Biochemist: A binder has to cover greasy side chains while finding partners for the charged and polar groups among them. How does a nanobody manage that on the helical surface of a bacterial DUF86 domain-containing protein?

The target sequence: MNRDKVYIEHIIECIEKVEEMSLEGKGAFLDNYKVRDVILRNLQVMAESTQRISQDMKESNPNVKWSQISGFRNVLVHEYMGLDMELVWAVIENDIPILKKTIKNISKKL

The starting nanobody: QVQLVESGGGLVQVGGSLRLSCVVSGSVDDLRSVGWYRQAPGKRREMVADINNRGTTYYAGSVKGRFTISRDNAKKTSYLQMNNVKPEDTGVYYCRLLGLASYWGQGTQVTVSS

A model of the two together, with the target as the first chain:
Amino acid sequence: MNRDKVYIEHIIECIEKVEEMSLEGKGAFLDNYKVRDVILRNLQVMAESTQRISQDMKESNPNVKWSQISGFRNVLVHEYMGLDMELVWAVIENDIPILKKTIKNISKKL
Amino acid sequence: QVQLVESGGGLVQVGGSLRLSCVVSGSVDDLRSVGWYRQAPGKRREMVADINNRGTTYYAGSVKGRFTISRDNAKKTSYLQMNNVKPEDTGVYYCRLLGLASYWGQGTQVTVSS
Repeated sequence: MNRDKVYIEHIIECIEKVEEMSLEGKGAFLDNYKVRDVILRNLQVMAESTQRISQDMKESNPNVKWSQISGFRNVLVHEYMGLDMELVWAVIENDIPILKKTIKNISKKL
Repeated sequence: QVQLVESGGGLVQVGGSLRLSCVVSGSVDDLRSVGWYRQAPGKRREMVADINNRGTTYYAGSVKGRFTISRDNAKKTSYLQMNNVKPEDTGVYYCRLLGLASYWGQGTQVTVSS
């Protein structure tokens, strides 16, 4: 129902914060814990929000990699002390722009 | 059903060179970041170098200036050129696709002898 719209909007907000904070580059992400913590928090909230999206919405949008995002959320939560920051940065550079575009297209159809 | 296969490992003398290859196969034509990692005996696996889908590279300090990572997208292959190798470069070298889902190769042994 319209709950999906709320979660879609939250996902977009989280992505935009991640992009804003990542403008300082990979070095800031690796070396500045304040930048890193904001990015990691927003990535976790983004991934958790995708888990709240209804099954009907997910089935209607199979081009979004819903299960991979759930797997990524588990990496963020379970590997907190040994988190592979190079993996996280690769997700920010390569996957986040694609996800943002796809999620915004879904939002426009709501 | 993405697979990564490393090759090119072997015995190399101190100061010598070796070129490792990682061929990616599978059902998707993904442009992804590729990382090379290594694990020395008794040590944790560590990142050595990575290259993103635009060709931007990053190197661990211990290999910077000696190793070069590259990619050939037409062949779905990443290369790690190891020059001026040192005994501490001995270990099993793994390639990895980095992303929301990540995938590892089986590893290839590099042994640096004097």

Structural biologist: These structures and outcomes all come from computation, not from an assay. Numbering runs sequentially along each chain, with no antibody scheme. Each design modifies the current lead, initially the starting nanobody.

Biochemist: Take Asp50Phe + Arg96His. The binder's Asp50, in CDR2, forms a salt bridge with the target's Lys26, and Arg96, in CDR3, forms one with the target's Asp84. Is this likely to hurt the interaction?

Structural biologist: Yes, it likely hurts badly. No reliable bound arrangement emerges. Phenylalanine is uncharged and histidine mostly so, which probably sacrifices both bridges, though neither replacement can be blamed individually.

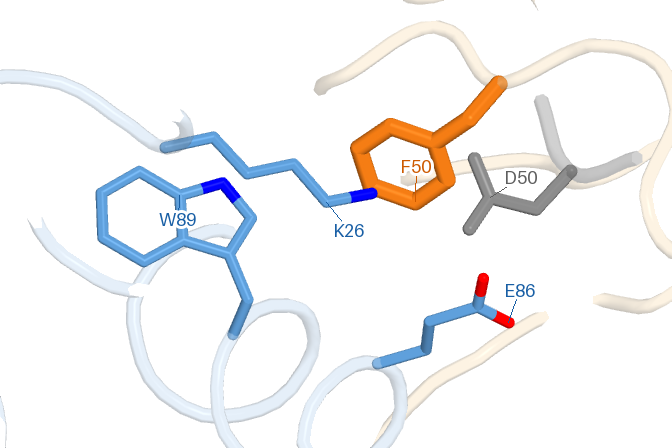
Asp50Phe beside the target's Lys26, Glu86 and Trp89, with the old side chain gray, the new one orange and target residues blue. In every panel, a dashed line is a polar contact in that particular model; the description keeps to bonds found in a majority of the models.

Biochemist: Ser33, in CDR1, hydrogen-bonds to the target's Asn94. Leu100, in CDR3, nestles among the target's Gln68, Ile69, Phe72, Val91 and Asp95, its backbone bonding to Asp95. How is predicted binding affected by Ser33Phe + Leu100Ile?

Structural biologist: Negatively, by prediction, and the docking is uncertain. Phenylalanine lacks serine's hydroxyl, and isoleucine's earlier branch may fit that pocket poorly.

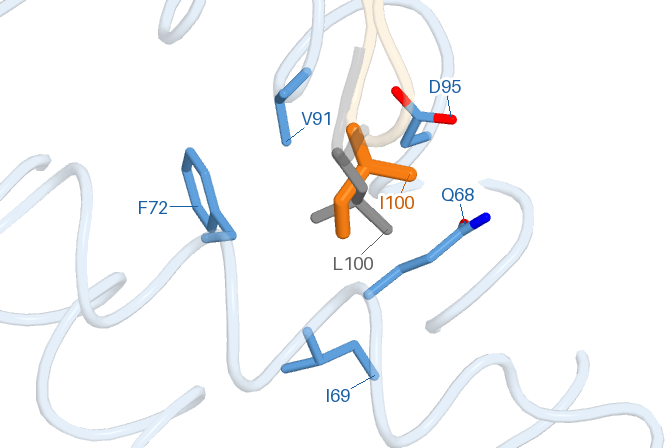
Leu100Ile with the target's Ile69, Phe72 and Val91.

Biochemist: Gly99, in CDR3, only grazes the target's Leu87, Val91 and Asp95. Is the nanobody predicted to bind better with Gly99Tyr?

Structural biologist: No, it is predicted to bind worse. Tyrosine reaches the target's Lys65 and Gln68, but Leu100 leaves the target's Phe72 and Asp50 loses its bridge. Despite new packing on the target's Asn94, the bulky ring seems to unseat the binder.

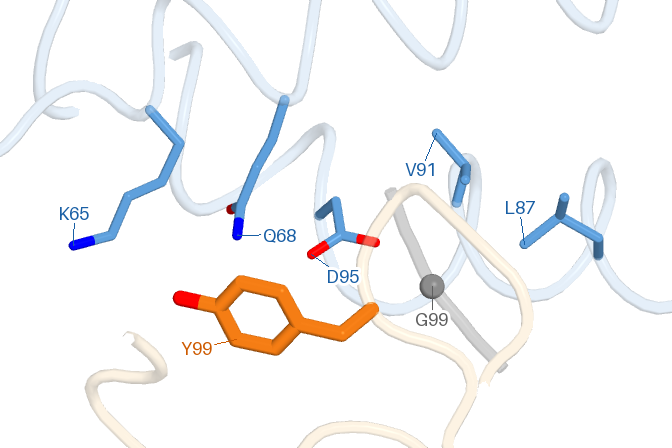
Gly99Tyr with the target's Lys65, Gln68 and Leu87.

Biochemist: Asn53, in CDR2, brushes the target's Asn94, and Leu100 occupies the pocket. Gain, loss or no change from Asn53Ile + Leu100Tyr?

Structural biologist: A predicted loss. Ile53 packs against that asparagine and makes a backbone hydrogen bond to it, Tyr100 keeps leucine's partners, and Ala101 leaves the target's Gln68. The contacts don't clearly explain it, although burying tyrosine's hydroxyl could be costly.

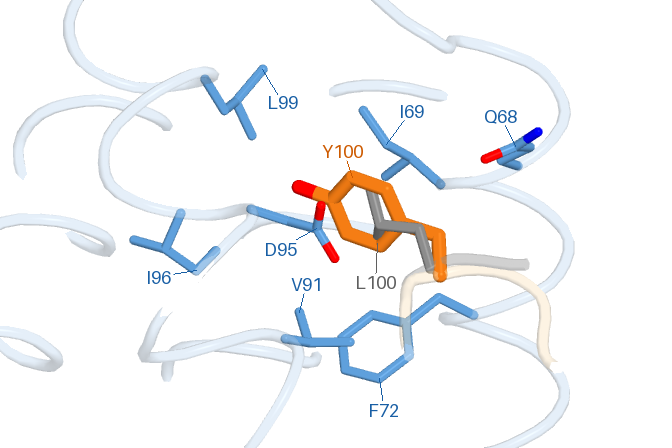
Leu100Tyr with the target's Ile69, Phe72 and Asp95.

Biochemist: Is Ser33Arg + Ser102Asn likely to hurt? Ser33 bonds to the target's Asn94, while Ser102, in CDR3, hardly meets the target's Leu87.

Structural biologist: Yes, it likely hurts. Arg33 trades the hydrogen bond for a salt bridge with the target's Glu93. Asn102 settles against the target's Leu87 as Leu98 leaves it, and Asp50 approaches the target's similarly charged Glu86. That rearrangement may cost more than the bridge earns.

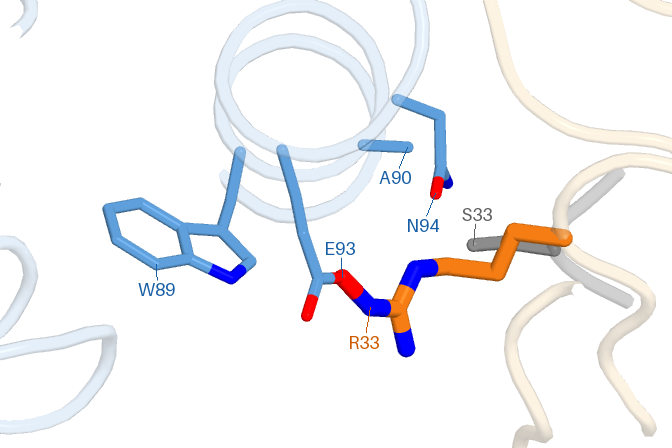
Ser33Arg with the target's Ala90, Glu93 and Asn94.

Biochemist: How is modelled binding affected by Ser33Lys + Gly99Ala, replacing that same hydrogen-bonding serine and the glycine skimming the target's Val91?

Structural biologist: Very negatively, in the prediction, with no dependable pose. Lysine may be too long, or the loop may need glycine's flexibility. Either would fit the earlier designs.

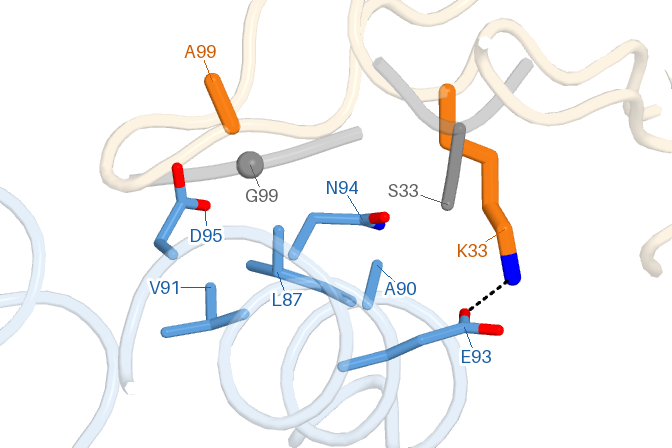
Ser33Lys + Gly99Ala with the target's Val91, Asn94 and Asp95.

Biochemist: Arg32, in CDR1, makes only glancing contact with the target's Asn94. Leu98, in CDR3, rests on the target's Leu87 and Ala90. Is computed binding better with Arg32Gly + Leu98Met?

Structural biologist: Yes, it is predicted to be better, and this becomes the current lead. Met98 shifts onto the target's Glu86, and Asn53 gains a backbone hydrogen bond to the target's Asn94, although Asp50 now lies near that glutamate's negative charge. Shedding arginine's bulk may let the loops settle, but the replacements share the credit.

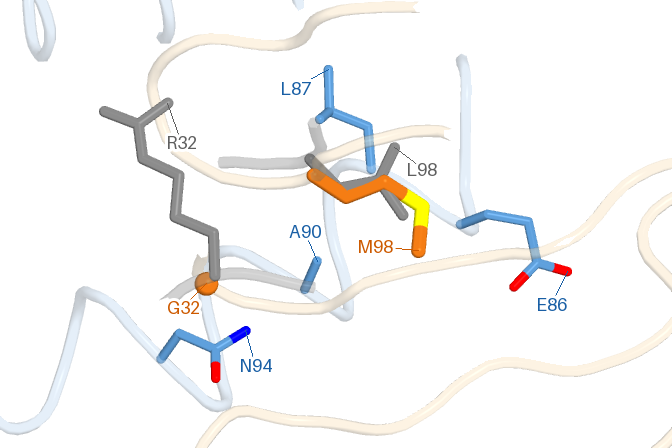
Arg32Gly + Leu98Met with the target's Glu86, Leu87, Ala90 and Asn94.

Biochemist: Gly32 barely reaches the target's Asn94, and Asn52, in CDR2, packs against and hydrogen-bonds to the target's Glu93. Gain, loss or no change from Gly32Asp + Asn52Leu?

Structural biologist: A loss, as modelled. Asp32 sits near the target's Asp95, presumably repelling it, and Leu52 packs without hydrogen bonding. Asn53 and the Leu100 backbone lose their bonds too, which Tyr58's new bonds to the target's Trp89 and Glu93 apparently cannot offset.

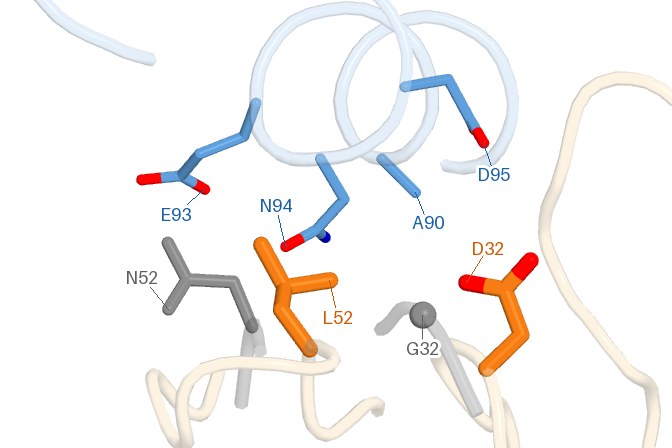
Gly32Asp + Asn52Leu with the target's Glu93, Asn94 and Asp95.

Biochemist: Val28, in CDR1, has no lasting target contact, while Leu100 lies against the target's Ile69, Phe72 and Val91. Is Val28Ile + Leu100Trp likely to hurt?

Structural biologist: No, it should actually help, and both enter the current lead. Trp100 keeps leucine's contacts, including the backbone bond, and also reaches the target's Met46, Lys65 and Leu99. Met98 picks up the target's Leu87. Ile28 stays clear, so fuller packing by the indole is the likelier cause, though it isn't isolated.

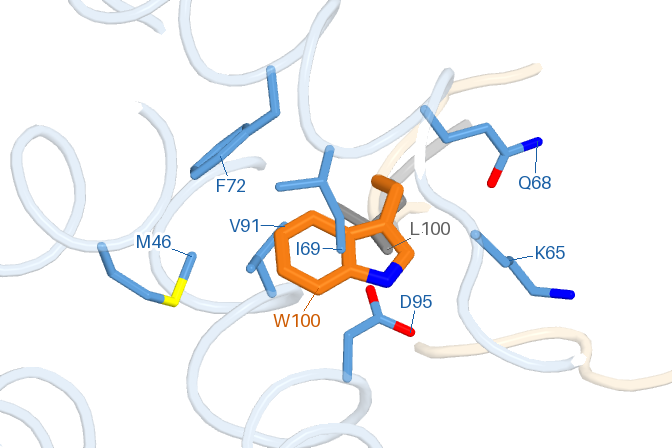
Leu100Trp with the target's Met46, Lys65, Ile69 and Phe72.

Biochemist: Asn52 still hydrogen-bonds to the target's Glu93. How is predicted binding affected by Asn52Lys?

Structural biologist: Negatively, and the predicted drop is large. Lysine forms a salt bridge with that glutamate, but Asn53 loses its hydrogen bonds to the target's Asn94, and Asp50 loses its bridge. The longer chain probably disturbs a close-fitting polar network, so complementary charge alone seems insufficient.

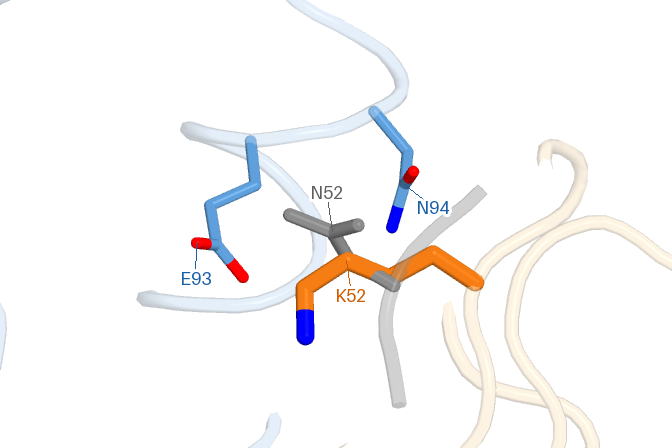
Asn52Lys with the target's Glu93 and Asn94.

Biochemist: Is the nanobody expected to bind better with Ser33Pro + Trp100Tyr? Ser33 bonds to the target's Asn94, and Trp100 extends to the target's Met46 and Leu99.

Structural biologist: No, far worse, by prediction. Tyrosine reaches neither of those residues. Proline packs on the target's Ala90 and Asn94 without a hydrogen bond, and Asn53's backbone bond disappears. Both the pocket and the polar network probably suffer.

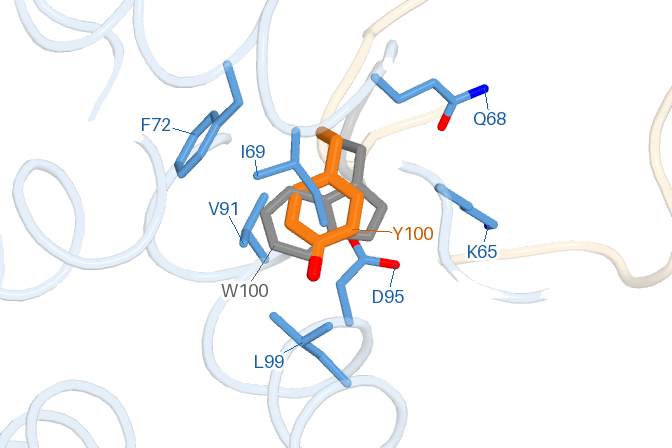
Trp100Tyr with the target's Ile69, Phe72 and Leu99.

Biochemist: Asn53 now packs against and hydrogen-bonds to the target's Asn94, and neighboring Arg54 bonds to the backbone of the target's Glu93. Gain, loss or no change from Asn53Leu + Arg54His?

Structural biologist: A computed loss. Leu53 retains only the packing, and His54 makes no steady contact. This patch seems to need hydrogen-bonding groups with the reach to engage it.

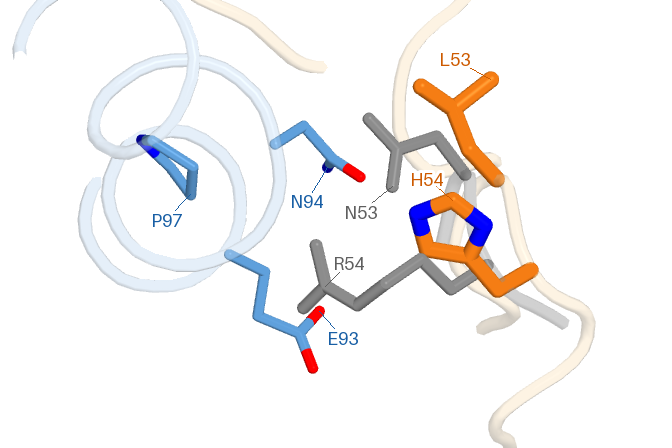
Asn53Leu + Arg54His with the target's Glu93, Asn94 and Pro97.

Biochemist: Is Ser33Ala + Trp100Phe likely to hurt, given serine's bond to the target's Asn94 and tryptophan's spread from the target's Lys65 to Met46?

Structural biologist: Yes, it likely does. Phenylalanine keeps most pocket contacts, exchanging the target's Lys65 for Ile96. Alanine scarcely engages the target, and Arg54 loses its bond, although framework Tyr37 gains one to the target's Asp84. The missing hydroxyl could matter as much as the smaller ring.

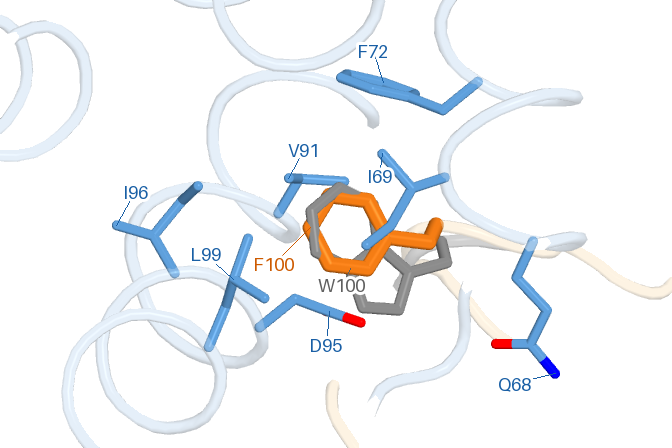
Trp100Phe with the target's Phe72, Ile96 and Leu99.

Biochemist: How is modelled binding affected by Ser33Thr alone, at that same contact with the target's Asn94?

Structural biologist: It isn't, really, in the prediction, so serine stays. Threonine keeps the bond, adds one to the target's Glu93 and touches the target's Ala90, while Asn53 loses its backbone bond. The changes may cancel, and a small hydroxyl side chain appears to suit this spot.

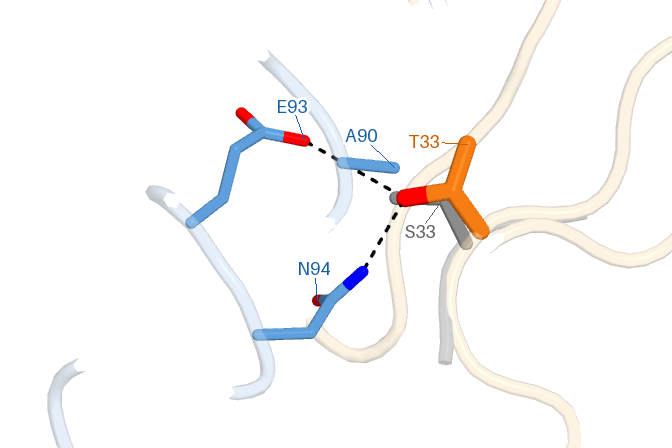
Ser33Thr with the target's Ala90, Glu93 and Asn94.

Biochemist: Tyr58, in CDR2, leans on the target's Lys26, and Met98 on the target's Glu86 and Leu87. Is predicted binding better with Tyr58Glu + Met98Leu?

Structural biologist: No, it is expected to be about the same, so neither is kept. Glu58 takes over Asp50's bridge to that lysine, but also lies near the target's Glu86, plausibly an even trade. Leucine keeps methionine's partners and adds the target's Ala90, hinting that either suits position 98.

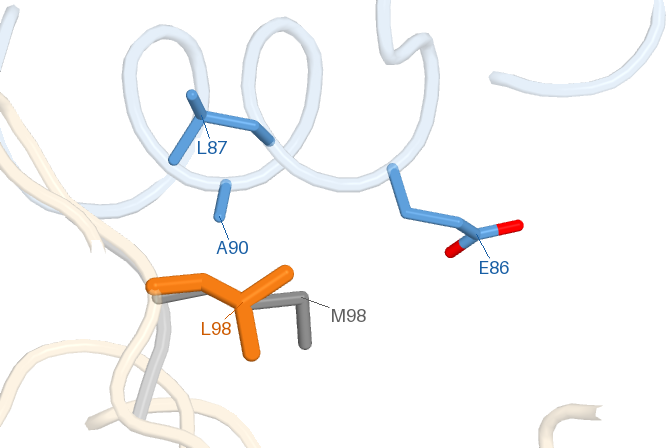
Met98Leu with the target's Glu86, Leu87 and Ala90.

Biochemist: Met98 covers the target's Glu86 and Leu87, and Ser102 just skirts that leucine. Gain, loss or no change from Met98Arg + Ser102Tyr?

Structural biologist: A large predicted loss, with no trustworthy placement of the binder. A charge against the leucine or crowding by tyrosine could be responsible, but there are no contacts to settle it.

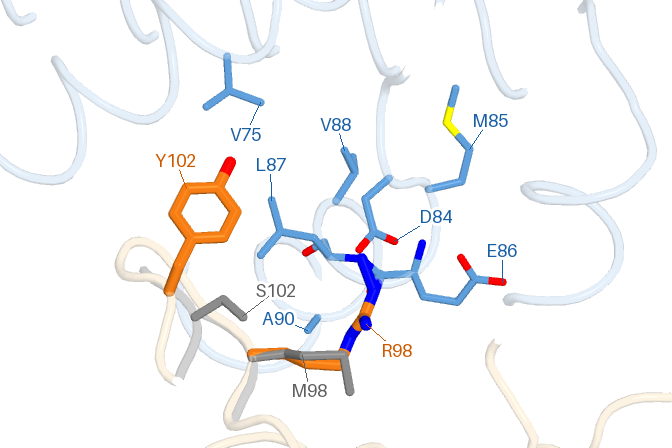
Met98Arg + Ser102Tyr with the target's Asp84, Glu86 and Leu87.

Biochemist: Asp50 bridges to the target's Lys26 and lies near the target's Glu86. Is Asp50Thr likely to hurt?

Structural biologist: No, it should actually help, and it joins the current lead. Threonine only lightly contacts either residue, so relief from repulsion probably outweighs the lost bridge. The earlier phenylalanine also removed the charge, but it was much bulkier and came with Arg96His.

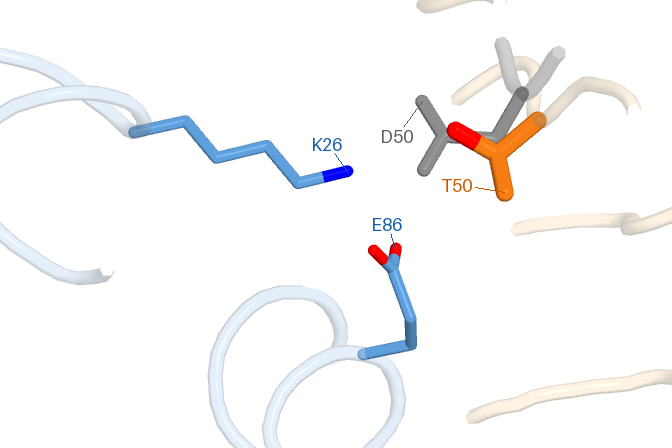
Asp50Thr with the target's Lys26 and Glu86.

Biochemist: Which design comes out best overall?

Structural biologist: The one carrying Val28Ile + Arg32Gly + Asp50Thr + Leu98Met + Leu100Trp. It is predicted to bind far better than the start, with a confidently modelled interface.

Its sequence is: QVQLVESGGGLVQVGGSLRLSCVVSGSIDDLGSVGWYRQAPGKRREMVATINNRGTTYYAGSVKGRFTISRDNAKKTSYLQMNNVKPEDTGVYYCRLMGWASYWGQGTQVTVSS

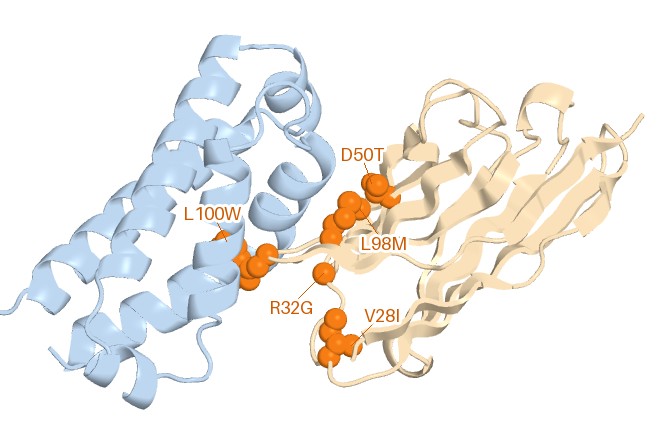
The whole final complex, with the target pale blue, the binder pale orange and the side chains that differ from the start as orange spheres.

Biochemist: So what does this target want from a binder?

Structural biologist: The predictions favor a large hydrophobic side chain at binder position 100, with tryptophan filling the pocket around the target's Met46, Ile69, Phe72, Val91 and Leu99, and its backbone bonding to the target's Asp95. The target's Glu93 and Asn94 suit hydrogen-bonding partners: serine or threonine at 33, asparagines at 52 and 53, and arginine at 54.

They also favor methionine or leucine at 98 against the target's Leu87, glycine at 99, and a small neutral residue at 50. The best design retains Arg96's bridge to the target's Asp84, Tyr58 against the target's Lys26 and framework Met47 against the target's Glu86.

They discourage bulk at 33 or 99, negative charge beside the target's Glu86 or Asp95, and salt bridges gained at the expense of existing hydrogen bonds. Most replacements come in pairs, so the firmest lessons rest on the single changes at 33, 50, 52 and 99.